# Tuning a minibinder against a GNAT acetyltransferase

The target was a GNAT family acetyltransferase from *Micropruina glycogenica*.

Target sequence: MSARCTLILRPLTAADEVPMRRMQAELAAEGFDLLPEGHTWAEVMGRAEREASGVDLEPGRVRADFLVAEVGRDVVGRASVRYALTDWLHHYGGHIGYAVAPAHRLKGYAGEMLRQSLQRLAAAGVDRALVTCDEGNVGSARVIEGAGGVLENVVDVGGGLMRRRYWIDVFTHA

Its site combined an aromatic patch (Trp88, His91, Tyr92) with an acidic loop (Asp33, Glu37). Asp134, Val157 and Leu161 also lined the site, as did Arg47, Glu51 and Arg61.

The binder was a 72-residue helical miniprotein that met this surface mainly through its second helix.

Starting binder: MTIEEIREPLYKQLQEFFKEKGITSKVKRAKYAFIIEKLLEKAEEEGDLNAEKLEEIEYKIFESGEYNKEIQ

Co-folded model of the target and the binder:
């Protein structure tokens, strides 16, 4: 058996454009928005860098890390870690949003991305993480519950689209 | 008018708007709904649940483009 590569969460680089735009197209078919706003890759990276800094943020934005998930040389997904909640984030996005590219699913990557994201929140002094998923997304629900997520409620976020809202005590993952 | 009498036509028009504009993103669709609900809550608080307010909200959401940047 070959050794398994470690999953790394890291900021975007210039080399990520092609694989990330490919993944964006794949996940758009599932209704998921992968990338920060921007026409050029420099603009996309610049927005992610500004949000990570927490300085001079546009109204309604919070400090957030936009992180590529990498295993070996493969880009396998992304995680967004938001260090505070707006009303909108409290409603839908939560503290942590993640996606795994379809070809890389069912390998434990979502759970590892969640674990590392919780560690980032704990290091920043956030004591409870809100993590949400579509009601019918059994895989995400299992991952969140496996990380100690406790279901608060299920809300209609528009047009009958139901989201499960979980809270996770991040200090159990520090 | 009741809040539901204003909500119902807005959500019906919202589905047609998504189809017309090709909006398939779950996050964006939910963001439109969130904005509509905030506008409805404000109208209810101000006692403005009426046909004029419905028409105003329809214009703001579907025609003016004033929320396009926030949603993108």
């Amino acid at each position: 058996m070959s050794a398994r590569c470690t999953l790394i969460l890291r900021p975007l680089t210039a080399a990520d454009e092609v694989p990330m735009r490919r993944m964006q197209a794949e996940l758009a078919a599932e209704g998921f928005d992968l990338l920060p706003e921007g026409h050029t890759w420099a603009e996309v990276m610049g927005r992610a860098e500004r949000e990570a800094s927490g300085v001079d943020l546009e109204p309604g934005r919070v400090r957030a890390d936009f992180l590529v998930a990498e295993v070996g040389r493969d880009v396998v997904g992304r995680a967004s870690v938001r260090y505070a909640l707006t009303d909108w984030l409290h409603h839908y996005g939560g503290h942590i949003g993640y996606a795994v590219a379809p070809a890389h699913r069912l390998k434990g990557y979502a759970g590892e991305m969640l674990r590392q994201s919780l560690q980032r929140l704990a290091a920043a002094g956030v004591d409870r993480a809100l993590v949400t998923c579509d009601e019918g997304n059994v895989g995400s629900a299992r991952v969140i519950e496996g990380a100690g997520g406790v279901l608060e409620n299920v809300v209609d976020v528009g047009g009958g689209l139901m989201r499960r809202r979980y809270w996770i005590d991040v200090f159990t993952h520090a | 008018m009741t809040i539901e009498e204003i909500r119902e036509p807005l959500y019906k028009q919202l589905q047609e708007f998504f189809k017309e504009k090709g909006i398939t993103s779950k996050v964006k669709r939910a963001k439109y709904a969130f904005i509509i609900e905030k506008l409805l809550e404000k109208a209810e608080e101000e006692g403005d649940l009426n046909a004029e307010k419905l028409e105003e909200i329809e214009y703001k959401i579907f025609e003016s483009g004033e929320y396009n940047k926030e949603i993108q």

Every structure and binding verdict here came from computation, with no experimental measurement behind it. Each trial made replacements in the template, the best design up to that point, and was compared with it.

## Trial 1: Lys26 to Trp

Replacing binder Lys26 with Trp lowered predicted affinity. Lysine, early in the second helix, had formed a salt bridge with target Asp134. The indole kept the backbone hydrogen bond to target Gly31 and reached Trp88 and Arg163, but gave up that bridge, while binder Val27 and Ala30 lost aromatic contacts. The added bulk apparently could not repay these losses.

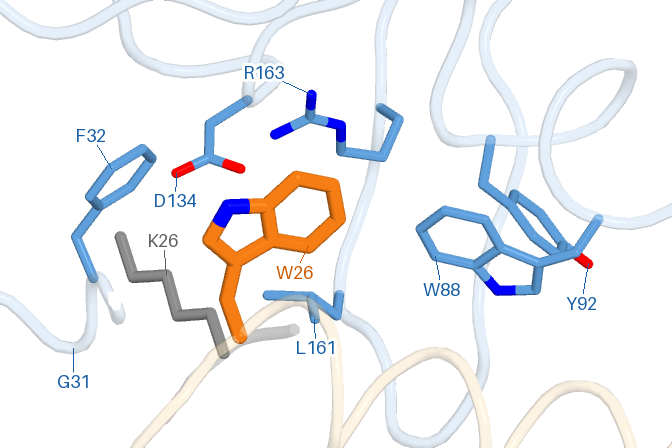
Lys26 to Trp near target Gly31, Trp88, Asp134 and Arg163, with the old side chain gray, the new one orange and target residues blue. Only one of the repeated predictions is pictured each time, with dashes for its possible hydrogen bonds; only those that persist from model to model count as bonds in the text.

## Trial 2: Gln72 to Tyr

With Tyr in place of the C-terminal Gln72, the binder was predicted to bind better and became the template. Glutamine had only grazed target Glu37, and tyrosine brushed both Glu37 and Arg47. Elsewhere, binder Lys26 gained contact with target Leu161. Such small differences did not clearly explain the gain.

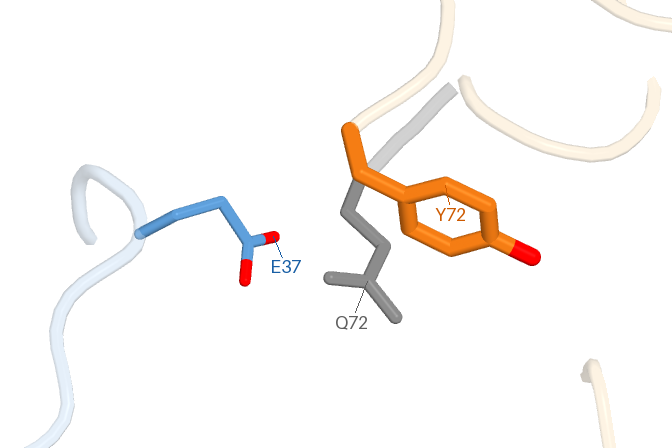
Gln72 to Tyr beside target Glu37.

## Trial 3: Lys28 to Leu

Lys28 to Leu was far inferior by the score. From the second helix, lysine had paired with both Asp33 and Glu37 of the target, whereas leucine found no lasting partner. The binder shifted, losing its backbone bond to target Gly31 and the contacts of its Val27 with Asp33 and Trp88. The positive charge probably held the helix in register.

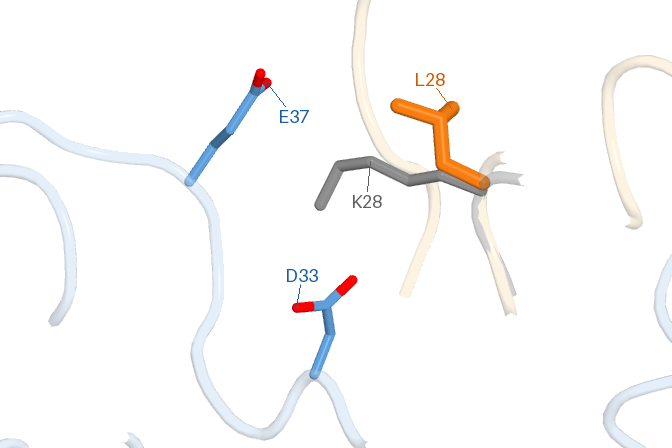
Lys28 to Leu opposite target Asp33 and Glu37.

## Trial 4: Ser25 to Ala, Lys26 to His, Lys31 to Trp

Together, Ser25 to Ala, Lys26 to His and Lys31 to Trp raised predicted affinity, and all three entered the template. Ala25, just before the second helix, rested against target Asp33 where serine had hydrogen-bonded. His26 exchanged the salt bridge to target Asp134 for a hydrogen bond, keeping the Gly31 backbone bond and Leu161 contact. Trp31, like the lysine before it, lay against target Trp88.

Binder Val27 also gained a backbone hydrogen bond to target Tyr92, and binder Glu70 settled against Pro36 and Arg47. No single replacement could be given the credit.

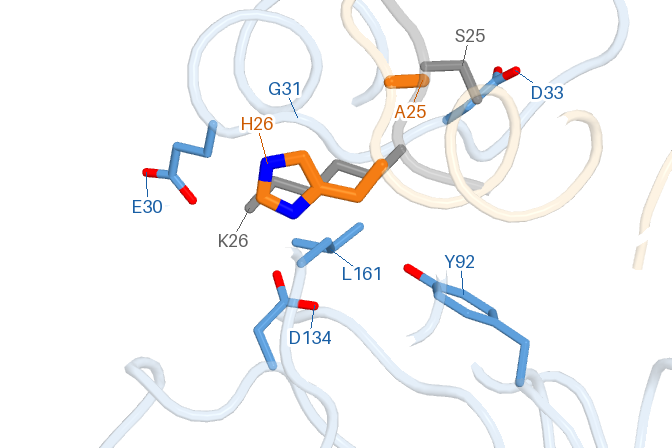
Lys26 to His and Ser25 to Ala with target Gly31, Asp33, Asp134 and Leu161.

## Trial 5: His26 to Gln

The His26 to Gln variant was predicted to bind worse. Its backbone still bonded to target Gly31, but the Asp134 hydrogen bond and Leu161 contact disappeared, as did the bond from binder Val27 to target Tyr92. Flexible glutamine may have been less able than an imidazole to serve a polar and a nonpolar neighbor at once.

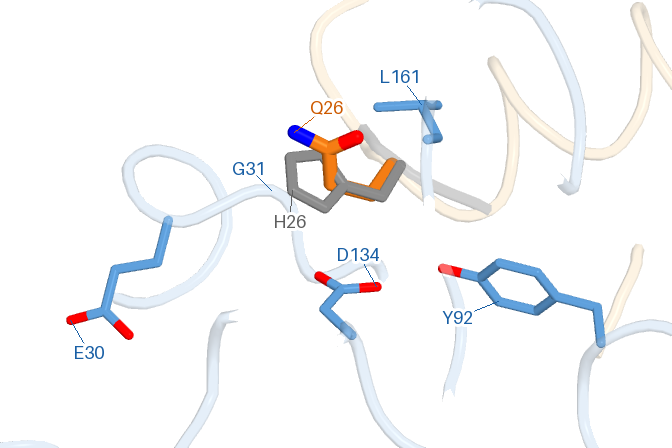
His26 to Gln among target Gly31, Tyr92, Asp134 and Leu161.

## Trial 6: Phe34 to Trp

Phe34 to Trp left predicted affinity about the same, and the template kept Phe. Both rings, projecting from the second helix, lay against target Asp87, Trp88 and His91. The larger one found no new partner, and binder Val27 and Ala30 lost contact with Trp88.

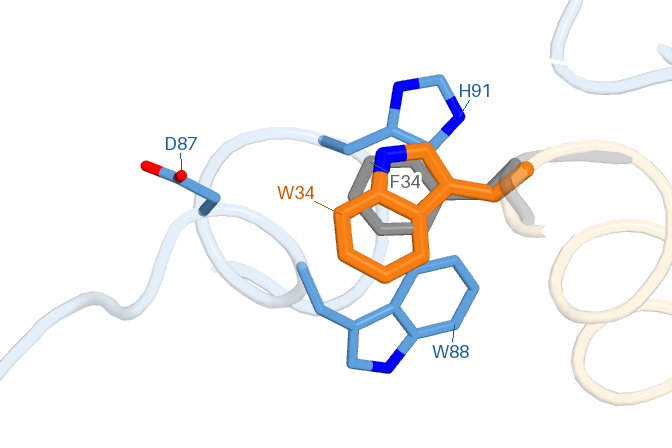
Phe34 to Trp against target Asp87, Trp88 and His91.

## Trial 7: Phe34 to Pro

Predicted affinity fell sharply when Phe34 became Pro, and no reliable binding arrangement emerged. Proline removed the ring that had covered target Trp88 and His91. It also lacks the amide hydrogen a helix needs, so distortion may have compounded the loss.

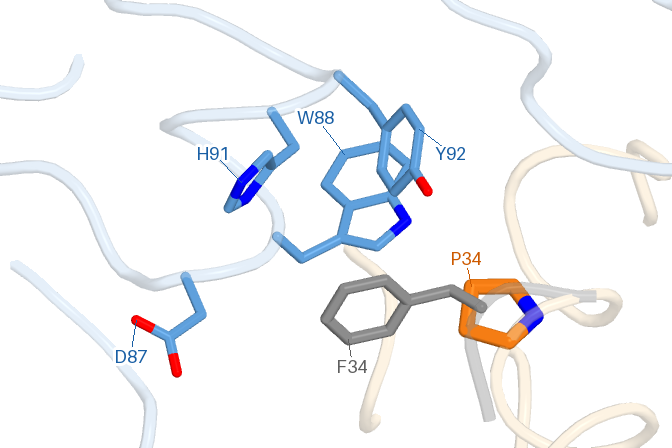
Phe34 to Pro near target Asp87, Trp88, His91 and Tyr92.

## Trial 8: Tyr11 to Ala, Ala33 to Ser, Tyr72 to Glu

Combining Tyr11 to Ala, Ala33 to Ser and Tyr72 to Glu gave a far inferior design by the score, with no dependable docking. Binder Tyr11, in the first helix, had skimmed target Gly158 and Gly159, and binder Ala33 had touched Gly158. In this template, Tyr72 had lain against target Glu51, Arg61 and Leu89 and hydrogen-bonded to Arg61. Repulsion from Glu51 or poorer packing within the binder were both plausible, but untested, causes.

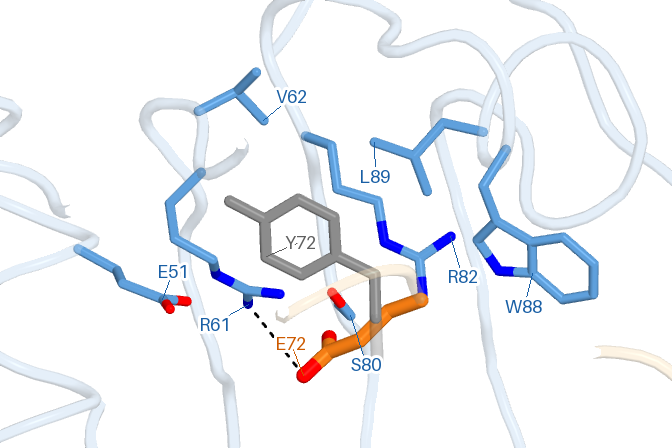
Tyr72 to Glu near target Glu51, Arg61, Arg82 and Leu89.

## Trial 9: Tyr11 to Leu, Val27 to Glu, Glu70 to Thr

A variant carrying Tyr11 to Leu, Val27 to Glu and Glu70 to Thr was predicted to bind far worse and could not be placed with confidence. Binder Tyr11 had been peripheral, but Val27 had sat against target Trp88 and Tyr92, and Glu70 in the tail had formed a salt bridge with target Arg47. Putting a carboxylate on the aromatic patch or removing that bridge could each have been costly.

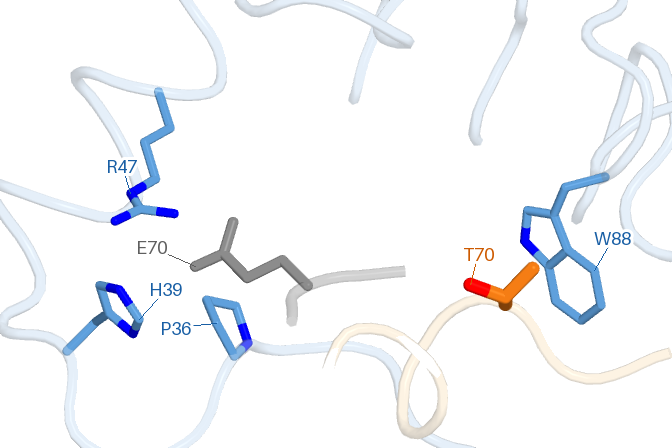
Glu70 to Thr, with the variant laid onto the template's pose, near target Pro36 and Arg47.

## Trial 10: Phe34 to Tyr

By the score, Phe34 to Tyr was about level with the template, which stayed unchanged. Tyrosine retained target Trp88 and His91 but not Asp87, and binder Val27 and Ala30 again slipped off Trp88. The aromatic ring seemed to matter more than its exact form.

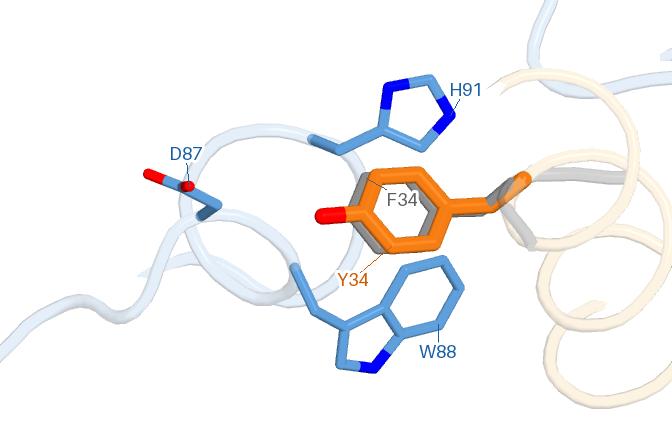
Tyrosine replacing Phe34 beside target Asp87, Trp88 and His91.

## Trial 11: Phe34 to Lys

Phe34 to Lys brought a large drop in predicted affinity and left the binding mode uncertain. Although target Asp87 offered a possible charge partner, lysine lacked the flat face that had met Trp88 and His91. Because lysine suits helices, this suggested that losing the ring was damaging in itself.

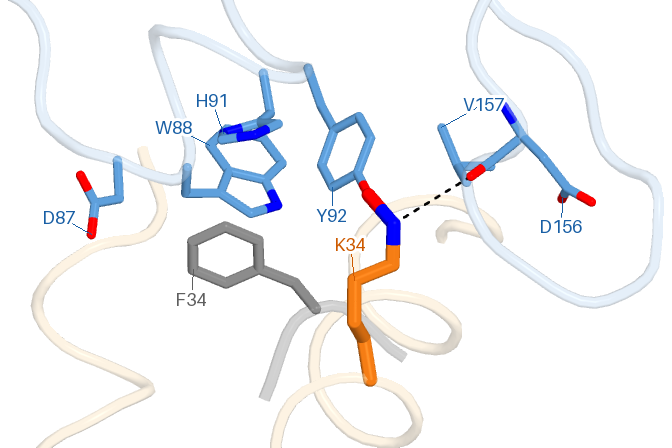
Phe34 to Lys near target Asp87, Trp88, His91 and Tyr92.

## Trial 12: Ala25 to Asn, Lys28 to Ala, Tyr72 to Arg

With Ala25 to Asn, Lys28 to Ala and Tyr72 to Arg, the design was predicted to bind far worse. The binder moved: Asn25 met target Gly31 instead of Asp33, and Ala28 held no contact in place of the two salt bridges. Arg72 left target Glu51, Arg61 and Leu89 to pair with Glu37. The shift echoed trial 3, making the loss of Lys28 a likely contributor.

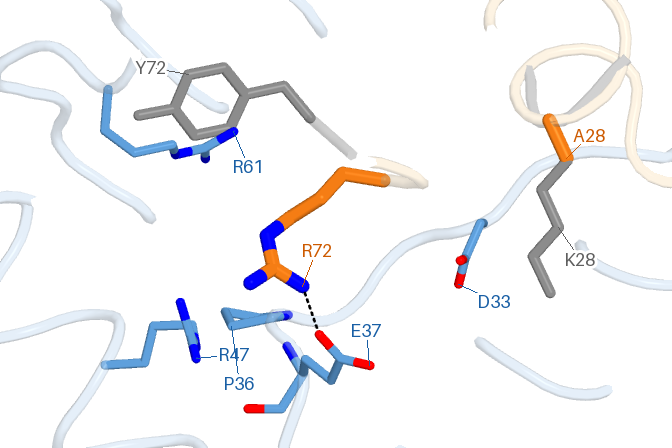
Tyr72 to Arg and Lys28 to Ala, with the old binder laid onto the new pose, near target Asp33, Glu37 and Arg61.

## Trial 13: Tyr11 to Thr, Ala30 to Thr, Tyr72 to Arg

Tyr11 to Thr, Ala30 to Thr and Tyr72 to Arg were jointly far inferior by the score, yielding no trustworthy complex. Binder Ala30 had nestled among target Trp88, Tyr92 and Val157, where branched threonine might not fit. Arg72 might have been repelled by target Arg61, and Thr11 might have weakened the first helix. These effects could not be separated.

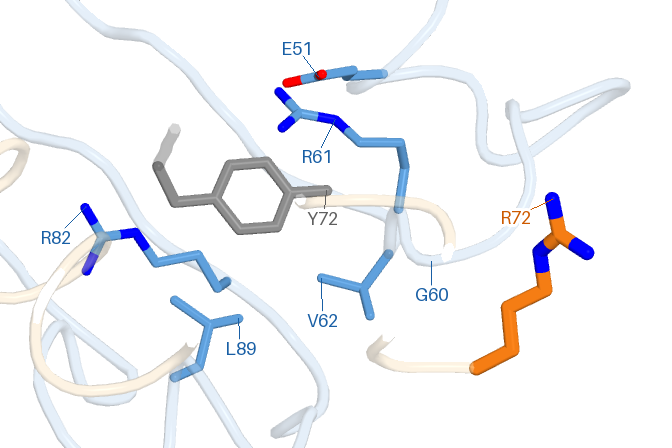
Tyr72 to Arg, with the variant laid onto the template's pose, near target Glu51, Arg61, Arg82 and Leu89.

## Trial 14: Lys38 to Tyr

Changing Lys38 to Tyr made predicted affinity much lower, with no convincing placement of the binder. This second-helix lysine had only just reached target Asp87. Its charge may have complemented the aspartate, but so light a contact did not account for the size of the effect.

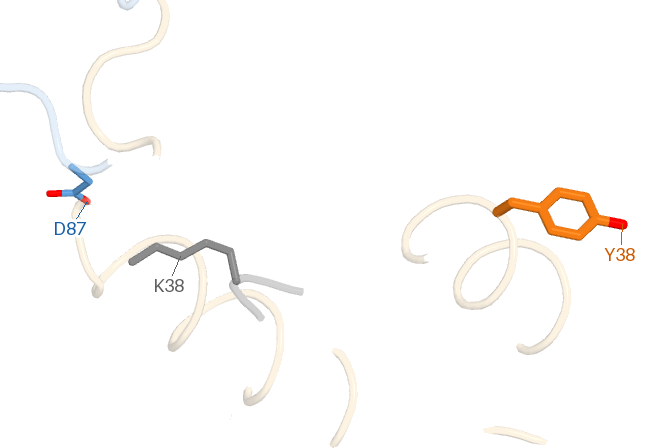
Lys38 to Tyr, with the variant laid onto the template's pose, beside target Asp87.

## Trial 15: Tyr72 to Gln

Tyr72 to Gln, restoring the starting residue, was superior by the score and became the template. Tyrosine had lain across target Glu51, Arg61 and Leu89. Glutamine stayed against Arg61 and hydrogen-bonded to Glu51 and the Val62 backbone, while its own backbone bonded to Arg82. It had made none of these bonds originally, so the replacements from trial 4 had probably changed where the tail could settle.

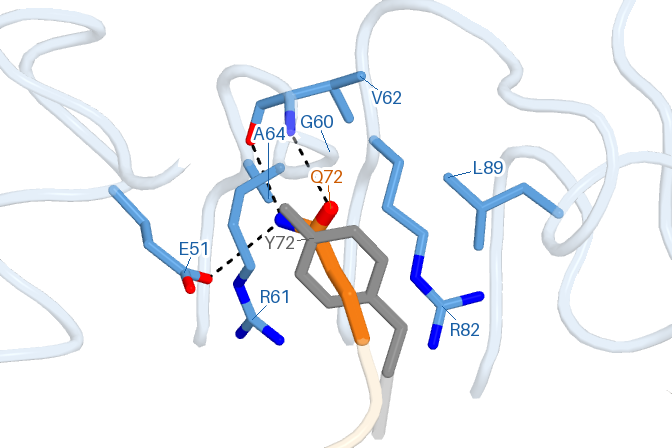
Tyr72 to Gln among target Glu51, Arg61, Val62 and Arg82.

## Trial 16: Gln72 to Val

Valine in place of Gln72 was predicted to bind worse. The terminal residue left target Glu51, Val62 and Arg82 for Asp33, Leu34 and Leu35, with a backbone bond to Arg61. Binder Glu70 lost its own bond to Arg61, and binder Ile71 came off target Trp88. The new nonpolar contacts apparently did not make up for the polar network.

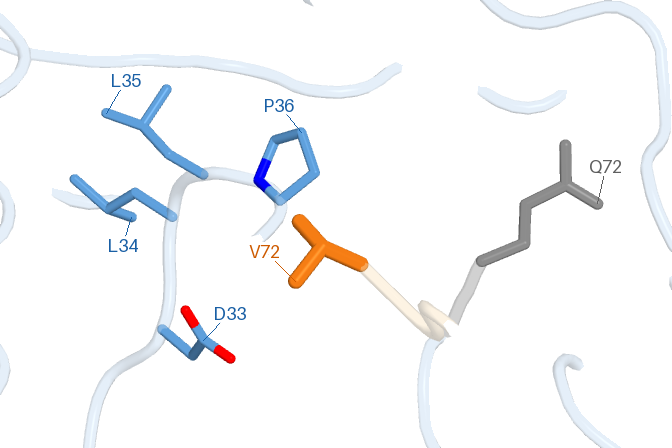
Gln72 to Val, with the old binder laid onto the new pose, near target Asp33, Leu34, Leu35 and Pro36.

## Trial 17: Ala30 to Gly

Predicted affinity was lower for Ala30 to Gly. Alanine's methyl group had filled the space among target Trp88, Tyr92 and Val157, whereas glycine only grazed Trp88 and Val157. The loss probably reflected looser packing, perhaps with a less stable helix.

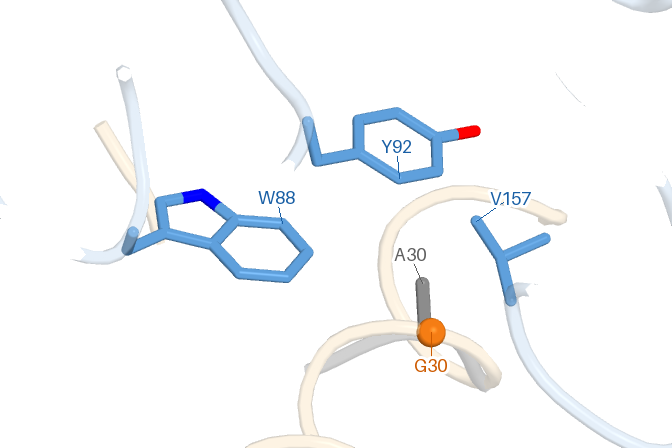
Ala30 to Gly facing target Trp88, Tyr92 and Val157.

## Trial 18: Phe34 to Tyr, Glu70 to Leu, Gln72 to Ile

The combination of Phe34 to Tyr, Glu70 to Leu and Gln72 to Ile was far inferior by the score. Tyr34 kept target Trp88 and His91. Leu70 gave up the Arg47 salt bridge and merely brushed target Pro59, while Ile72 traded glutamine's hydrogen bonds for contact with target Leu89. Binder Lys28 also lost its bridge to target Glu37. Since Tyr34 alone had been neutral in an earlier template, the nonpolar tail was the likelier cause.

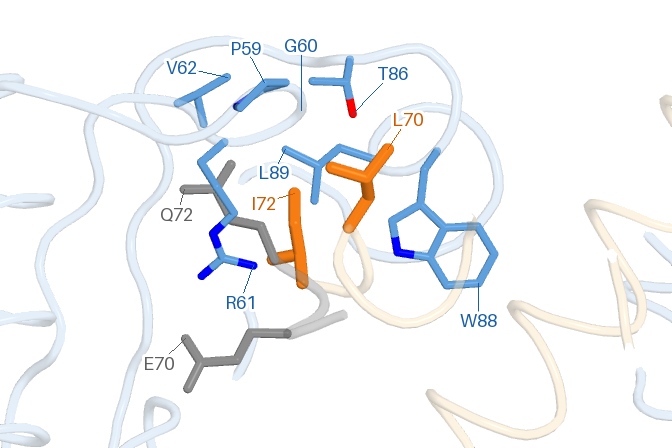
Gln72 to Ile and Glu70 to Leu near target Pro59, Arg61, Val62 and Leu89.

## The final design

The best design came from trial 15 and differed from the start by Ser25 to Ala, Lys26 to His and Lys31 to Trp. It was predicted to bind far better than the starting binder, with a confidently modelled interface.

Final binder: MTIEEIREPLYKQLQEFFKEKGITAHVKRAWYAFIIEKLLEKAEEEGDLNAEKLEEIEYKIFESGEYNKEIQ

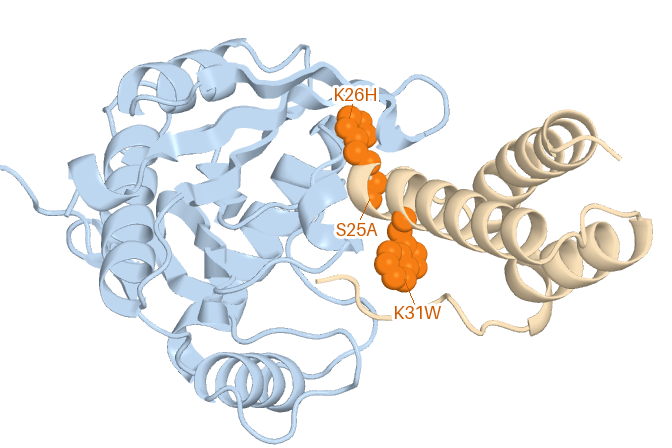
The final complex, with the target pale blue, the binder pale orange and side chains that differ from the start as orange spheres.

## What this target wants

The predictions favored a helix fitted closely to target Trp88, His91 and Tyr92. Binder position 34 needed an aromatic ring, with Phe, Tyr and Trp about equal, and position 30 preferred alanine to glycine. Val27 and Trp31 completed this nonpolar face, with Ala25 nearby, though none was tested alone.

Around that face, they favored Lys28 for target Asp33 and Glu37, Lys38 near Asp87, and a residue at 26, such as histidine, able to bond to Asp134. The best-scoring tail was polar at 70 and 72, with Glu70 on target Arg47 and Gln72 bonded to Glu51, Val62 and Arg82, although the preference at 72 depended on the rest of the binder.

The choices to avoid, by the same predictions, were Pro or Lys at 34, Trp or Gln at 26, Gly at 30, Tyr at 38, loss of the charge at 28, and aliphatic replacements for the tail's polar residues.